# Sequence changes in a minibinder designed against RuvC

The target was the crossover junction endodeoxyribonuclease RuvC from Elusimicrobiota.

Target sequence: MDNNALTTVLGIDPGLDRTGWAILTRDKNSNIRLTACGLIHSSKDSALPERLEYIFNEIGKLAEAYKPNHVAMEEMFFLKRAITVSQTIQTRGVILLAAHLKGLNINSYSPKKVKSVICGSGTAGKAQIQRMVQLTLKLTKKPEPDDVADAIAIGICHLKTAPLKEKINLQAEFLAKINAAKQQQIKKK

Starting binder sequence: MIFQTTTDMDGSVTLTDEDGTERKFPKGEAPRELRRLAARRARSGRSDPPEDRALLAAARRLAARQ

Modelled complex:
């Protein structure tokens, strides 16, 4: 409800078996808070389309419940791939579709970008990322499991890359120009 | 005081608290517990509006039909 300065992102670490997700907000003072996080588990005993449908529905429910402005995921760059990479690509596609249908802005960040933003080094290891997430969010323990930690890191990367004030100002200026143009047309007609 | 939620295709939900303690709920039972937690916090004077909203949002999400 406080729409004056909050930006809300849904960070996603896709996986057919396990999809990590995190809802993070940045307030008007640029403080980043972890609102919610967790996992979506799809059953290996179910057929692939049913698993993908479940993930699609779960992403939609997250979007409805938390009303993020953005979704953020890592970019994928694969040249040689096993079956698990193919399934991750399919899962990513379903998540993108769910986010799009809910009107969310879709953002992708390279693994190097996420590491650089979180740790100051594009070659940071997973343990360093988790420690920096813990420090940034002032958590009493490092985030676990890895899927959730990765989703949180991606969300933080988004919030640090797209400052709240600039985004609000650009949107407000655009809307004001549209409204002014409409008022001029109405008055002259 | 952040709760992680893990949802499974069988409808079960696992809630994990800040200390890593897990509570598993069968299909349909987690939303009631989350609403009870939010109500308890409001009565105790330990209300924190962003956290309370997150608990109620989680309850709404977990109650939603597929």
């Amino acid at each position: 409800m406080d729409n004056n300065a909050l930006t809300t992102v849904l960070g996603i670490d896709p996986g057919l078996d396990r999809t990590g997700w995190a809802i993070l907000t940045r307030d008007k003072n640029s403080n980043i808070r972890l609102t919610a996080c967790g996992l979506i588990h799809s059953s290996k005993d179910s057929a692939l389309p049913e698993r993908l449908e479940y993930i699609f529905n779960e992403i939609g429910k997250l979007a409805e419940a938390y009303k993020p402005n953005h979704v953020a995921m890592e970019e994928m760059f694969f040249l040689k791939r096993a079956i698990t990479v193919s399934q991750t690509i399919q899962t990513r596609g379903v998540i993108l579709l769910a986010a799009h249908l809910k009107g969310l802005n879709i953002n992708s960040y390279s693994p190097k970008k996420v590491k650089s933003v979180i740790c100051g080094s594009g070659t940071a290891g997973k343990a360093q990322i988790q420690r920096m997430v813990q420090l940034t969010l002032k958590l009493t323990k490092k985030p676990e499991p890895d899927d959730v930690a990765d989703a949180i890191a991606i969300g933080i990367c988004h919030l640090k890359t797209a400052p709240l004030k600039e985004k609000i100002n650009l949107q407000a200026e655009f809307l004001a120009k549209i409204n002014a143009a409409k008022q001029q047309q109405i008055k002259k007609k | 005081m952040i709760f992680q939620t893990t949802t499974d295709m069988d409808g079960s939900v696992t809630l994990t608290d800040e200390d890593g303690t897990e509570r598993k709920f069968p299909k349909g039972e987690a939303p009631r517990e989350l609403r009870r937690l939010a109500a308890r916090r409001a009565r105790s004077g330990r209300s924190d509006p962003p956290e309370d909203r997150a608990l109620l949002a989680a309850a709404r999400r977990l109650a939603a039909r597929q």

All structures and outcomes below were predicted by a model rather than measured, and real binding may differ.

## Mutant 1

The binder was changed from T to N at position 5, D to G at position 8 and E to G at position 51. In its first strand, T5 had formed backbone hydrogen bonds with target C37 and L39, and D8 had contacted target H41 and Y54. E51, in its second helix, had grazed target R33.

Predicted binding was greatly reduced relative to the starting design, which remained the current lead. The complex could not be modelled reliably, so no contacts explained the loss.

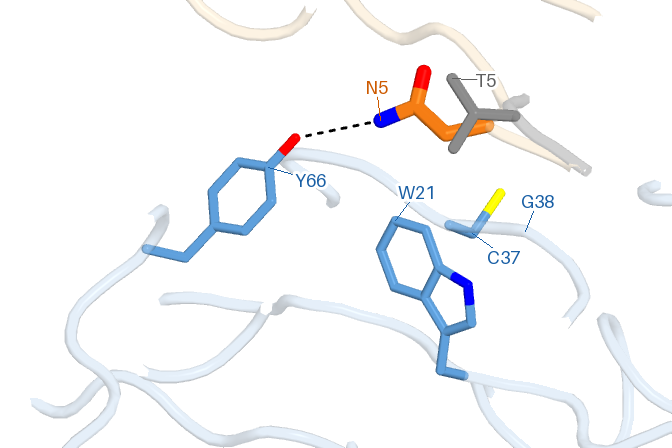
T to N at binder position 5, with the old side chain gray, the new one orange and target W21, C37, G38 and Y66 blue. Only one of the repeated predictions is pictured each time, with dashes for its possible hydrogen bonds; the text counts only contacts that most of the models share.

## Mutant 2

The changes were F to N at position 3, Q to V at position 4 and R to L at position 61. Binder F3 had brushed target C37, and binder Q4 had contacted target C37, E144 and V148. Binder R61 had lain against target W21, K61, L62 and A65 and formed a salt bridge with E58.

The mutant underperformed the current lead in silico. Both V4 and L61 made packing contacts, but their predecessors' hydrogen bond to target E144 and salt bridge to E58 were gone. These polar losses may have contributed.

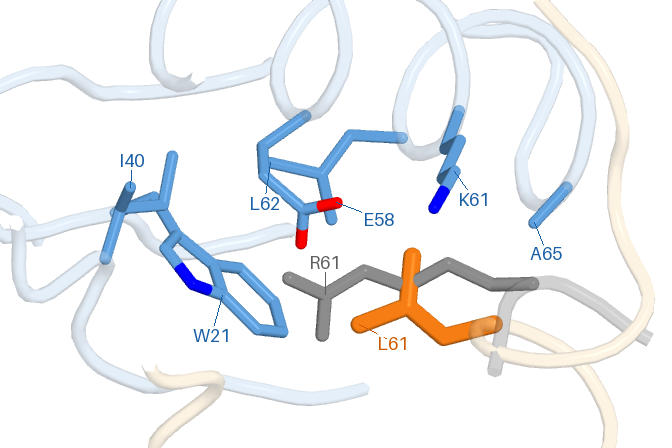
R to L at binder position 61, with target W21, E58, K61 and L62.

## Mutant 3

The only change was R to Y at position 61, replacing the arginine that had paired with target E58.

Predicted binding was improved, and this mutant became the current lead. The tyrosine hydrogen-bonded to target E58 and rested against E58, K61 and L62, while binder A58 gained a backbone hydrogen bond to target Y66. Tyrosine probably suited this partly nonpolar site by offering a broad ring while still giving the glutamate a polar partner.

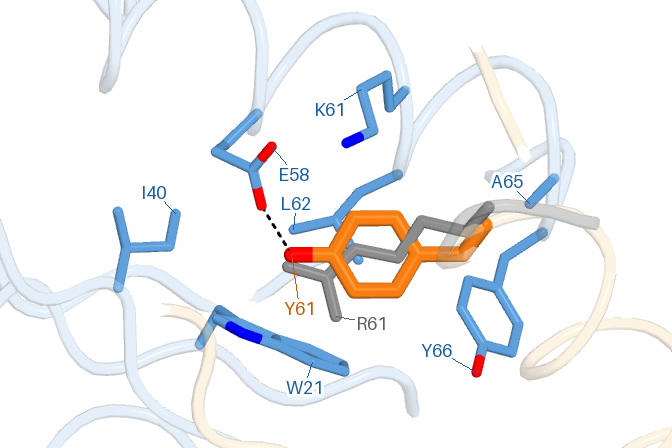
R to Y at binder position 61, with target W21, E58, K61, L62 and Y66.

## Mutant 4

This mutant combined T to I at position 5, M to R at position 9 and K to R at position 27. Binder T5 had paired with the target strand, whereas K27 had no stable contact. Binder M9 had formed a backbone hydrogen bond with target H41 and nestled among S42, S43, S46, E50, R51 and Y54.

It was predicted to bind far worse than the current lead. Binder I5 reached target W21, but R9 had no lasting contact, and backbone pairing with target L39 disappeared. Loss of the methionine was a plausible cause, though not isolated here.

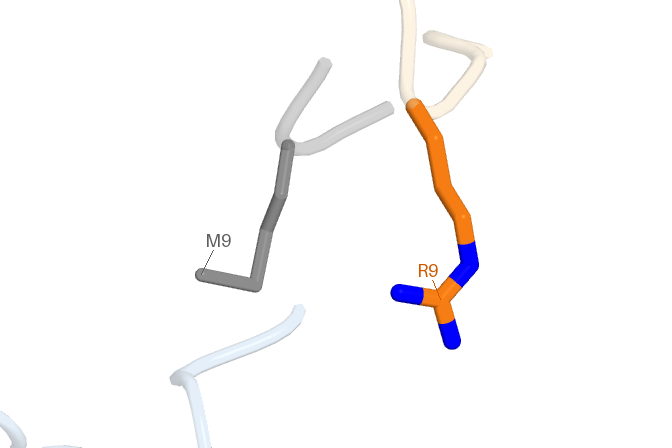
M to R at binder position 9, with the earlier binder overlaid on the new pose.

## Mutant 5

The changes were Y to R at position 61, A to M at position 64 and R to G at position 65. Binder Y61 had engaged target E58, K61 and L62. Binder A64 had rested on target K61, which R65 only skimmed.

The result was far inferior by the score. Binder R61 regained its salt bridge and M64 met target E64 and A65, but hydrogen bonds to target A65 and Y66 were lost. Undoing the tyrosine change probably explained part of the decline.

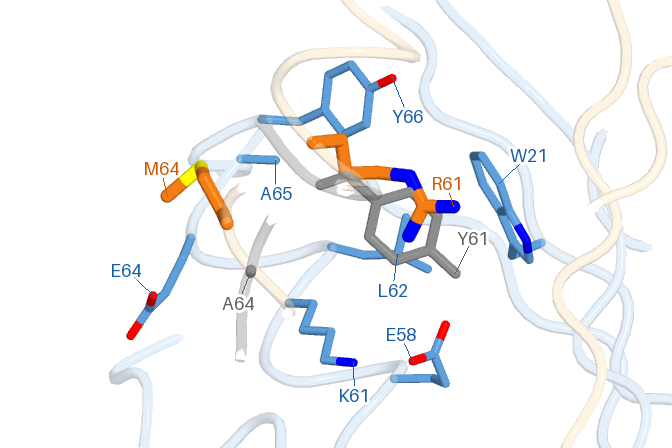
Y to R at binder position 61 and A to M at position 64, with target E58, K61, L62, E64 and A65.

## Mutant 6

M to R at position 9 was tested alone, replacing the methionine lodged between target loop residues S42, S43 and S46 and the neighboring helix.

Predicted binding was sharply reduced. The arginine found no stable partner, and the binder strand lost contacts with target L39 and V148. This change therefore sufficed for a large loss, perhaps because a long, positive side chain fitted poorly beside target R51.

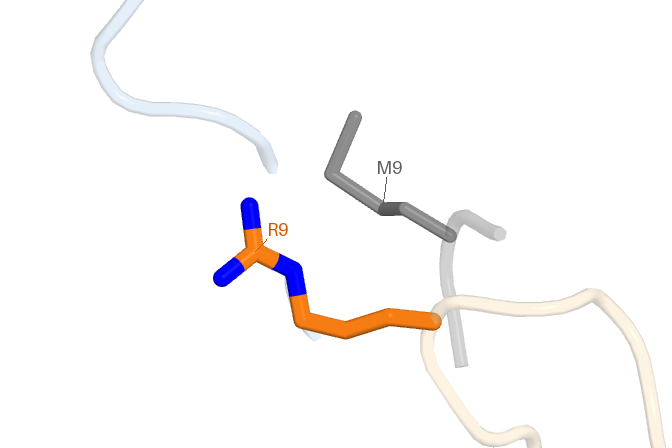
M to R at binder position 9, with the earlier binder superimposed on the new pose.

## Mutant 7

The change was F to Y at position 3, a binder loop residue that had only brushed target C37.

Predicted binding was essentially unchanged, and the current lead was kept. The tyrosine was equally peripheral, so its hydroxyl apparently added little.

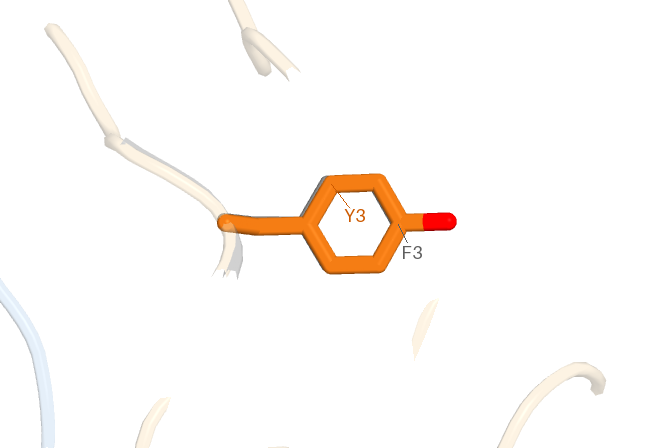
Close-up of F to Y at binder position 3.

## Mutant 8

The changes were T to R at position 7, A to H at position 54 and A to M at position 57. Binder T7 had paired with the backbone of target L39 and H41 and hydrogen-bonded to Y54 and E58. Binder A54 had grazed target T35 and Y66, and A57 had packed against the latter.

This mutant underperformed in silico. Binder H54 and M57 contacted target T35 and Y66, respectively. Binder R7 formed a salt bridge with target E58 but approached target K61, where repulsion may have offset the gain.

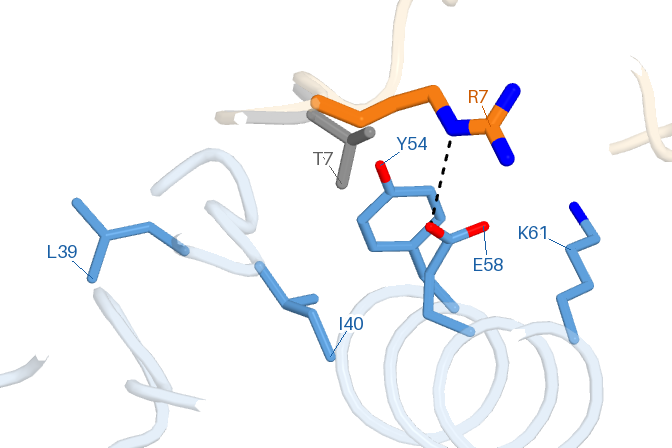
T to R at binder position 7, with target L39, Y54, E58 and K61.

## Mutant 9

This mutant carried E to L at position 18, R to E at position 60 and R to Y at position 65. Binder R60 had hydrogen-bonded to the backbone of target A65. Binder E18 had lightly touched target T140 and K141, as had binder R65 with target K61.

It was predicted to bind worse. Binder L18 and Y65 remained marginal, while E60 contacted target A65 without the hydrogen bond. That loss, with the loss of the bond between binder A58 and target Y66, may have loosened the helix.

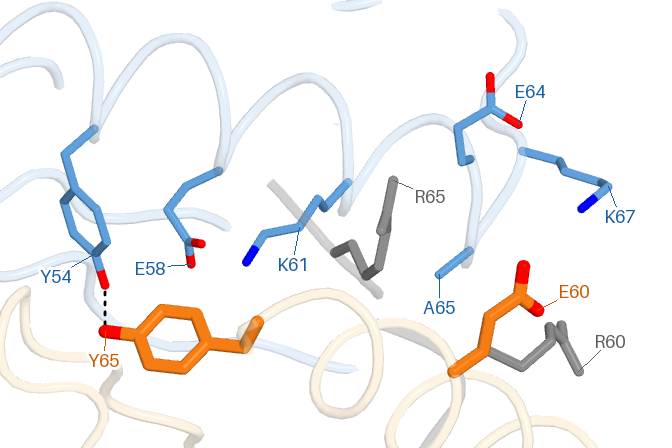
R to E at binder position 60 and R to Y at position 65, with target K61, E64, A65 and K67.

## Mutant 10

The single change was T to D at position 6, where the threonine had leaned on target L39.

The mutant was comparable by the score and was not carried forward. The aspartate kept that contact and added a hydrogen bond to the same residue's backbone, a gain possibly balanced by the cost of desolvating a charge.

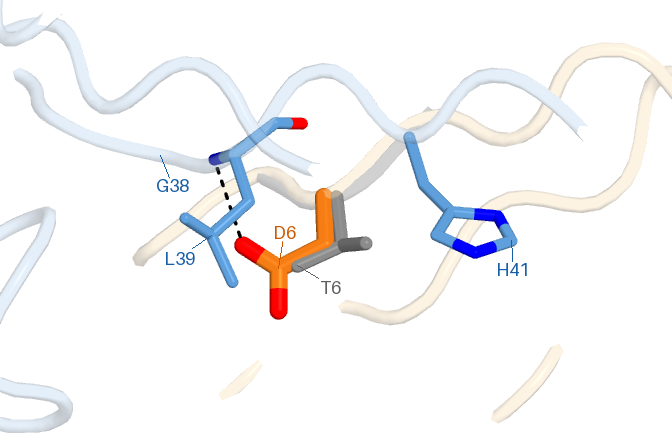
T to D at binder position 6, with target G38, L39 and H41.

## Mutant 11

The changes were T to K at position 7, A to V at position 64 and Q to Y at position 66. Binder T7 had bonded to target L39, H41, Y54 and E58, while A64 and Q66 had touched target K61 and N57, respectively.

Predicted binding was reduced, although binder V64 and Y66 both broadened their contacts. Like arginine before it, the lysine paired with target E58 close to the positive target K61. Binder Y61 also stopped packing against that glutamate, suggesting competition as well as repulsion.

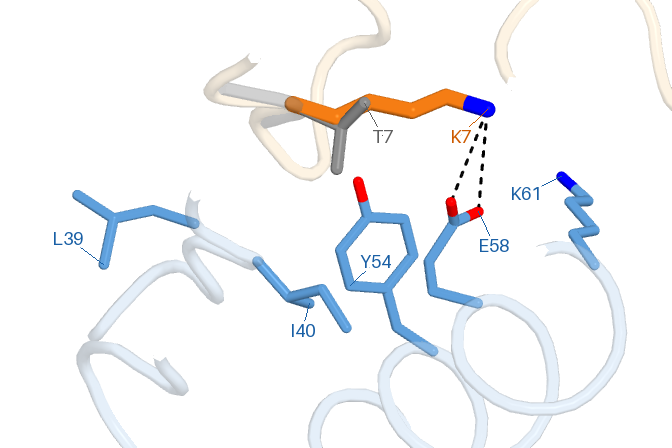
T to K at binder position 7, with target L39, Y54, E58 and K61.

## Mutant 12

This mutant combined M to A at position 9, Y to K at position 61 and Q to N at position 66. Binder M9 had occupied the site beside target Y54, Y61 had engaged target E58, K61 and L62, and Q66 had touched target N57.

It greatly underperformed in silico, and no dependable binding geometry emerged. Removing two well-packed side chains together was a likely cause.

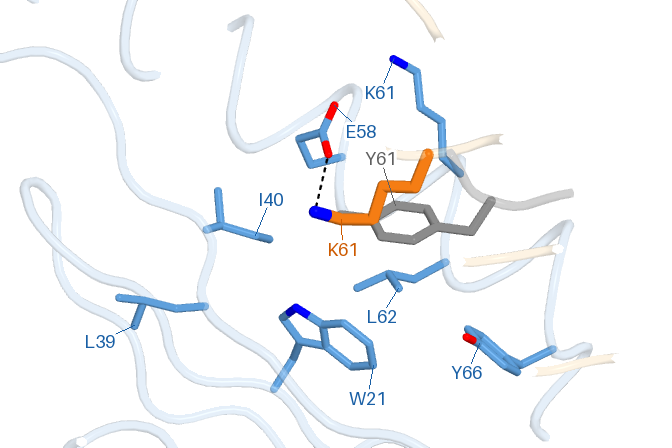
Y to K at binder position 61, with target W21, E58, K61 and L62.

## Mutant 13

The change was A to V at position 57, where the alanine had sat against target Y66.

Predicted binding was about the same, leaving the current lead in place. The valine also reached target A65, but binder A58 lost its hydrogen bond to target Y66, and these effects may have cancelled.

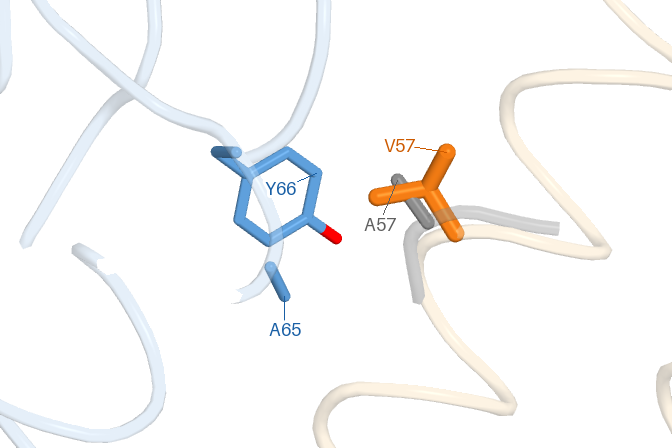
A to V at binder position 57, with target A65 and Y66.

## Mutant 14

The changes were T to I at position 5, D to E at position 8 and P to A at position 50. Binder T5 had paired with target C37 and L39, D8 had contacted target H41 and Y54, and P50 had rested on target R33.

The mutant outperformed the current lead in silico and replaced it. Binder I5 preserved the strand pairing and added packing against target W21, while E8 gained a hydrogen bond to target H41. Either gain may have outweighed the lighter contact of A50 and the contacts binder M9 lost with target H41 and E50, but no change was tested alone.

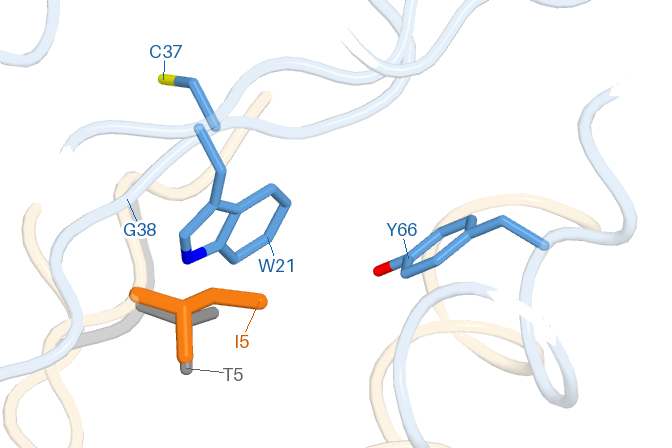
T to I at binder position 5, with target W21, C37, G38 and Y66.

## Mutant 15

This mutant carried M to F at position 9, A to G at position 58 and Y to E at position 61. Binder M9 had contacted target S42, S43, S46, R51 and Y54, and A58 had bonded to target Y66. Binder Y61 had engaged target W21, E58, K61 and L62.

It was far inferior by the score. The phenylalanine stayed in the methionine's site, but the glycine lost the hydrogen bond and the glutamate touched only target A65. Lost ring packing, repulsion from target E58 and a helix weakened by glycine were all possible causes.

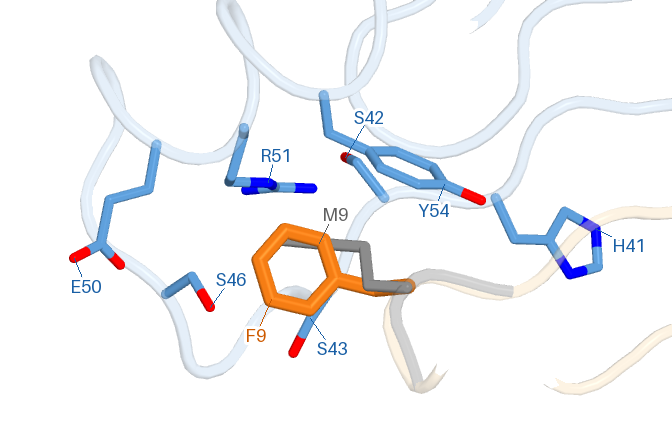
M to F at binder position 9, with target H41, S42, S43, S46, E50, R51 and Y54.

## Mutant 16

M to R at position 9 was applied alone to the current lead, whose methionine lay against the target serine loop, R51 and Y54.

The mutant was predicted to bind much worse. The arginine again held no stable contact, and the binder strand lost contacts with target L39 and V148, suggesting that its placement still depended on position 9.

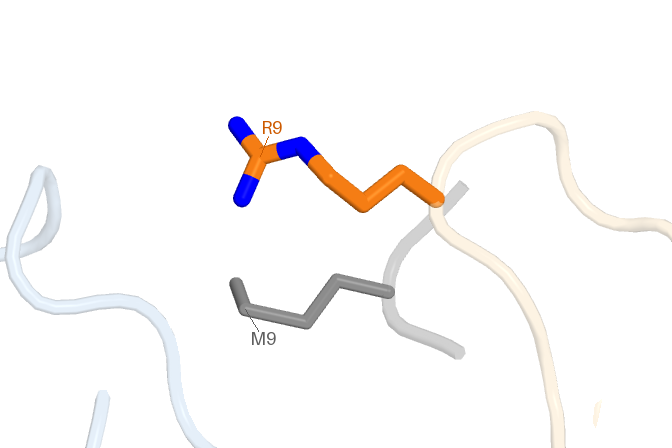
M to R at binder position 9, with the earlier binder laid over the new pose.

## Best design and predicted preferences

Mutant 14 was the best overall, with a confidently modelled interface and better predicted binding than the start. It carried T to I at position 5, D to E at position 8, P to A at position 50 and R to Y at position 61.

Final sequence: MIFQITTEMDGSVTLTDEDGTERKFPKGEAPRELRRLAARRARSGRSDPAEDRALLAAARYLAARQ

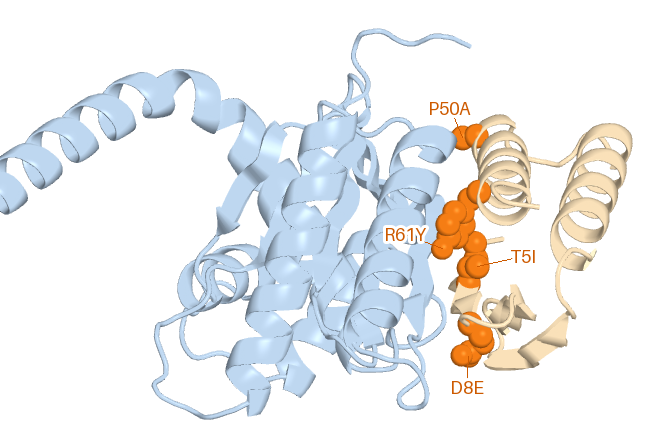
The final complex, with the target pale blue, the binder pale orange and side chains differing from the start shown as orange spheres.

The predictions favored a binder strand at positions 4 to 8 paired with target C37, L39 and H41, followed by a flexible, uncharged methionine at position 9. Within that strand, they favored a small hydrogen-bonding threonine at position 7. Nonpolar isoleucine at position 5 and glutamate at position 8 were supported only in combination with alanine at position 50. On the binder helix, they favored tyrosine at position 61, which both packed against the target and hydrogen-bonded to its E58.

The clearest change to avoid was arginine at position 9. Positive side chains at position 7 and replacements of binder Y61 were also disfavored, although only tested alongside other changes. The single changes at positions 3, 6 and 57 were tolerated without predicted benefit.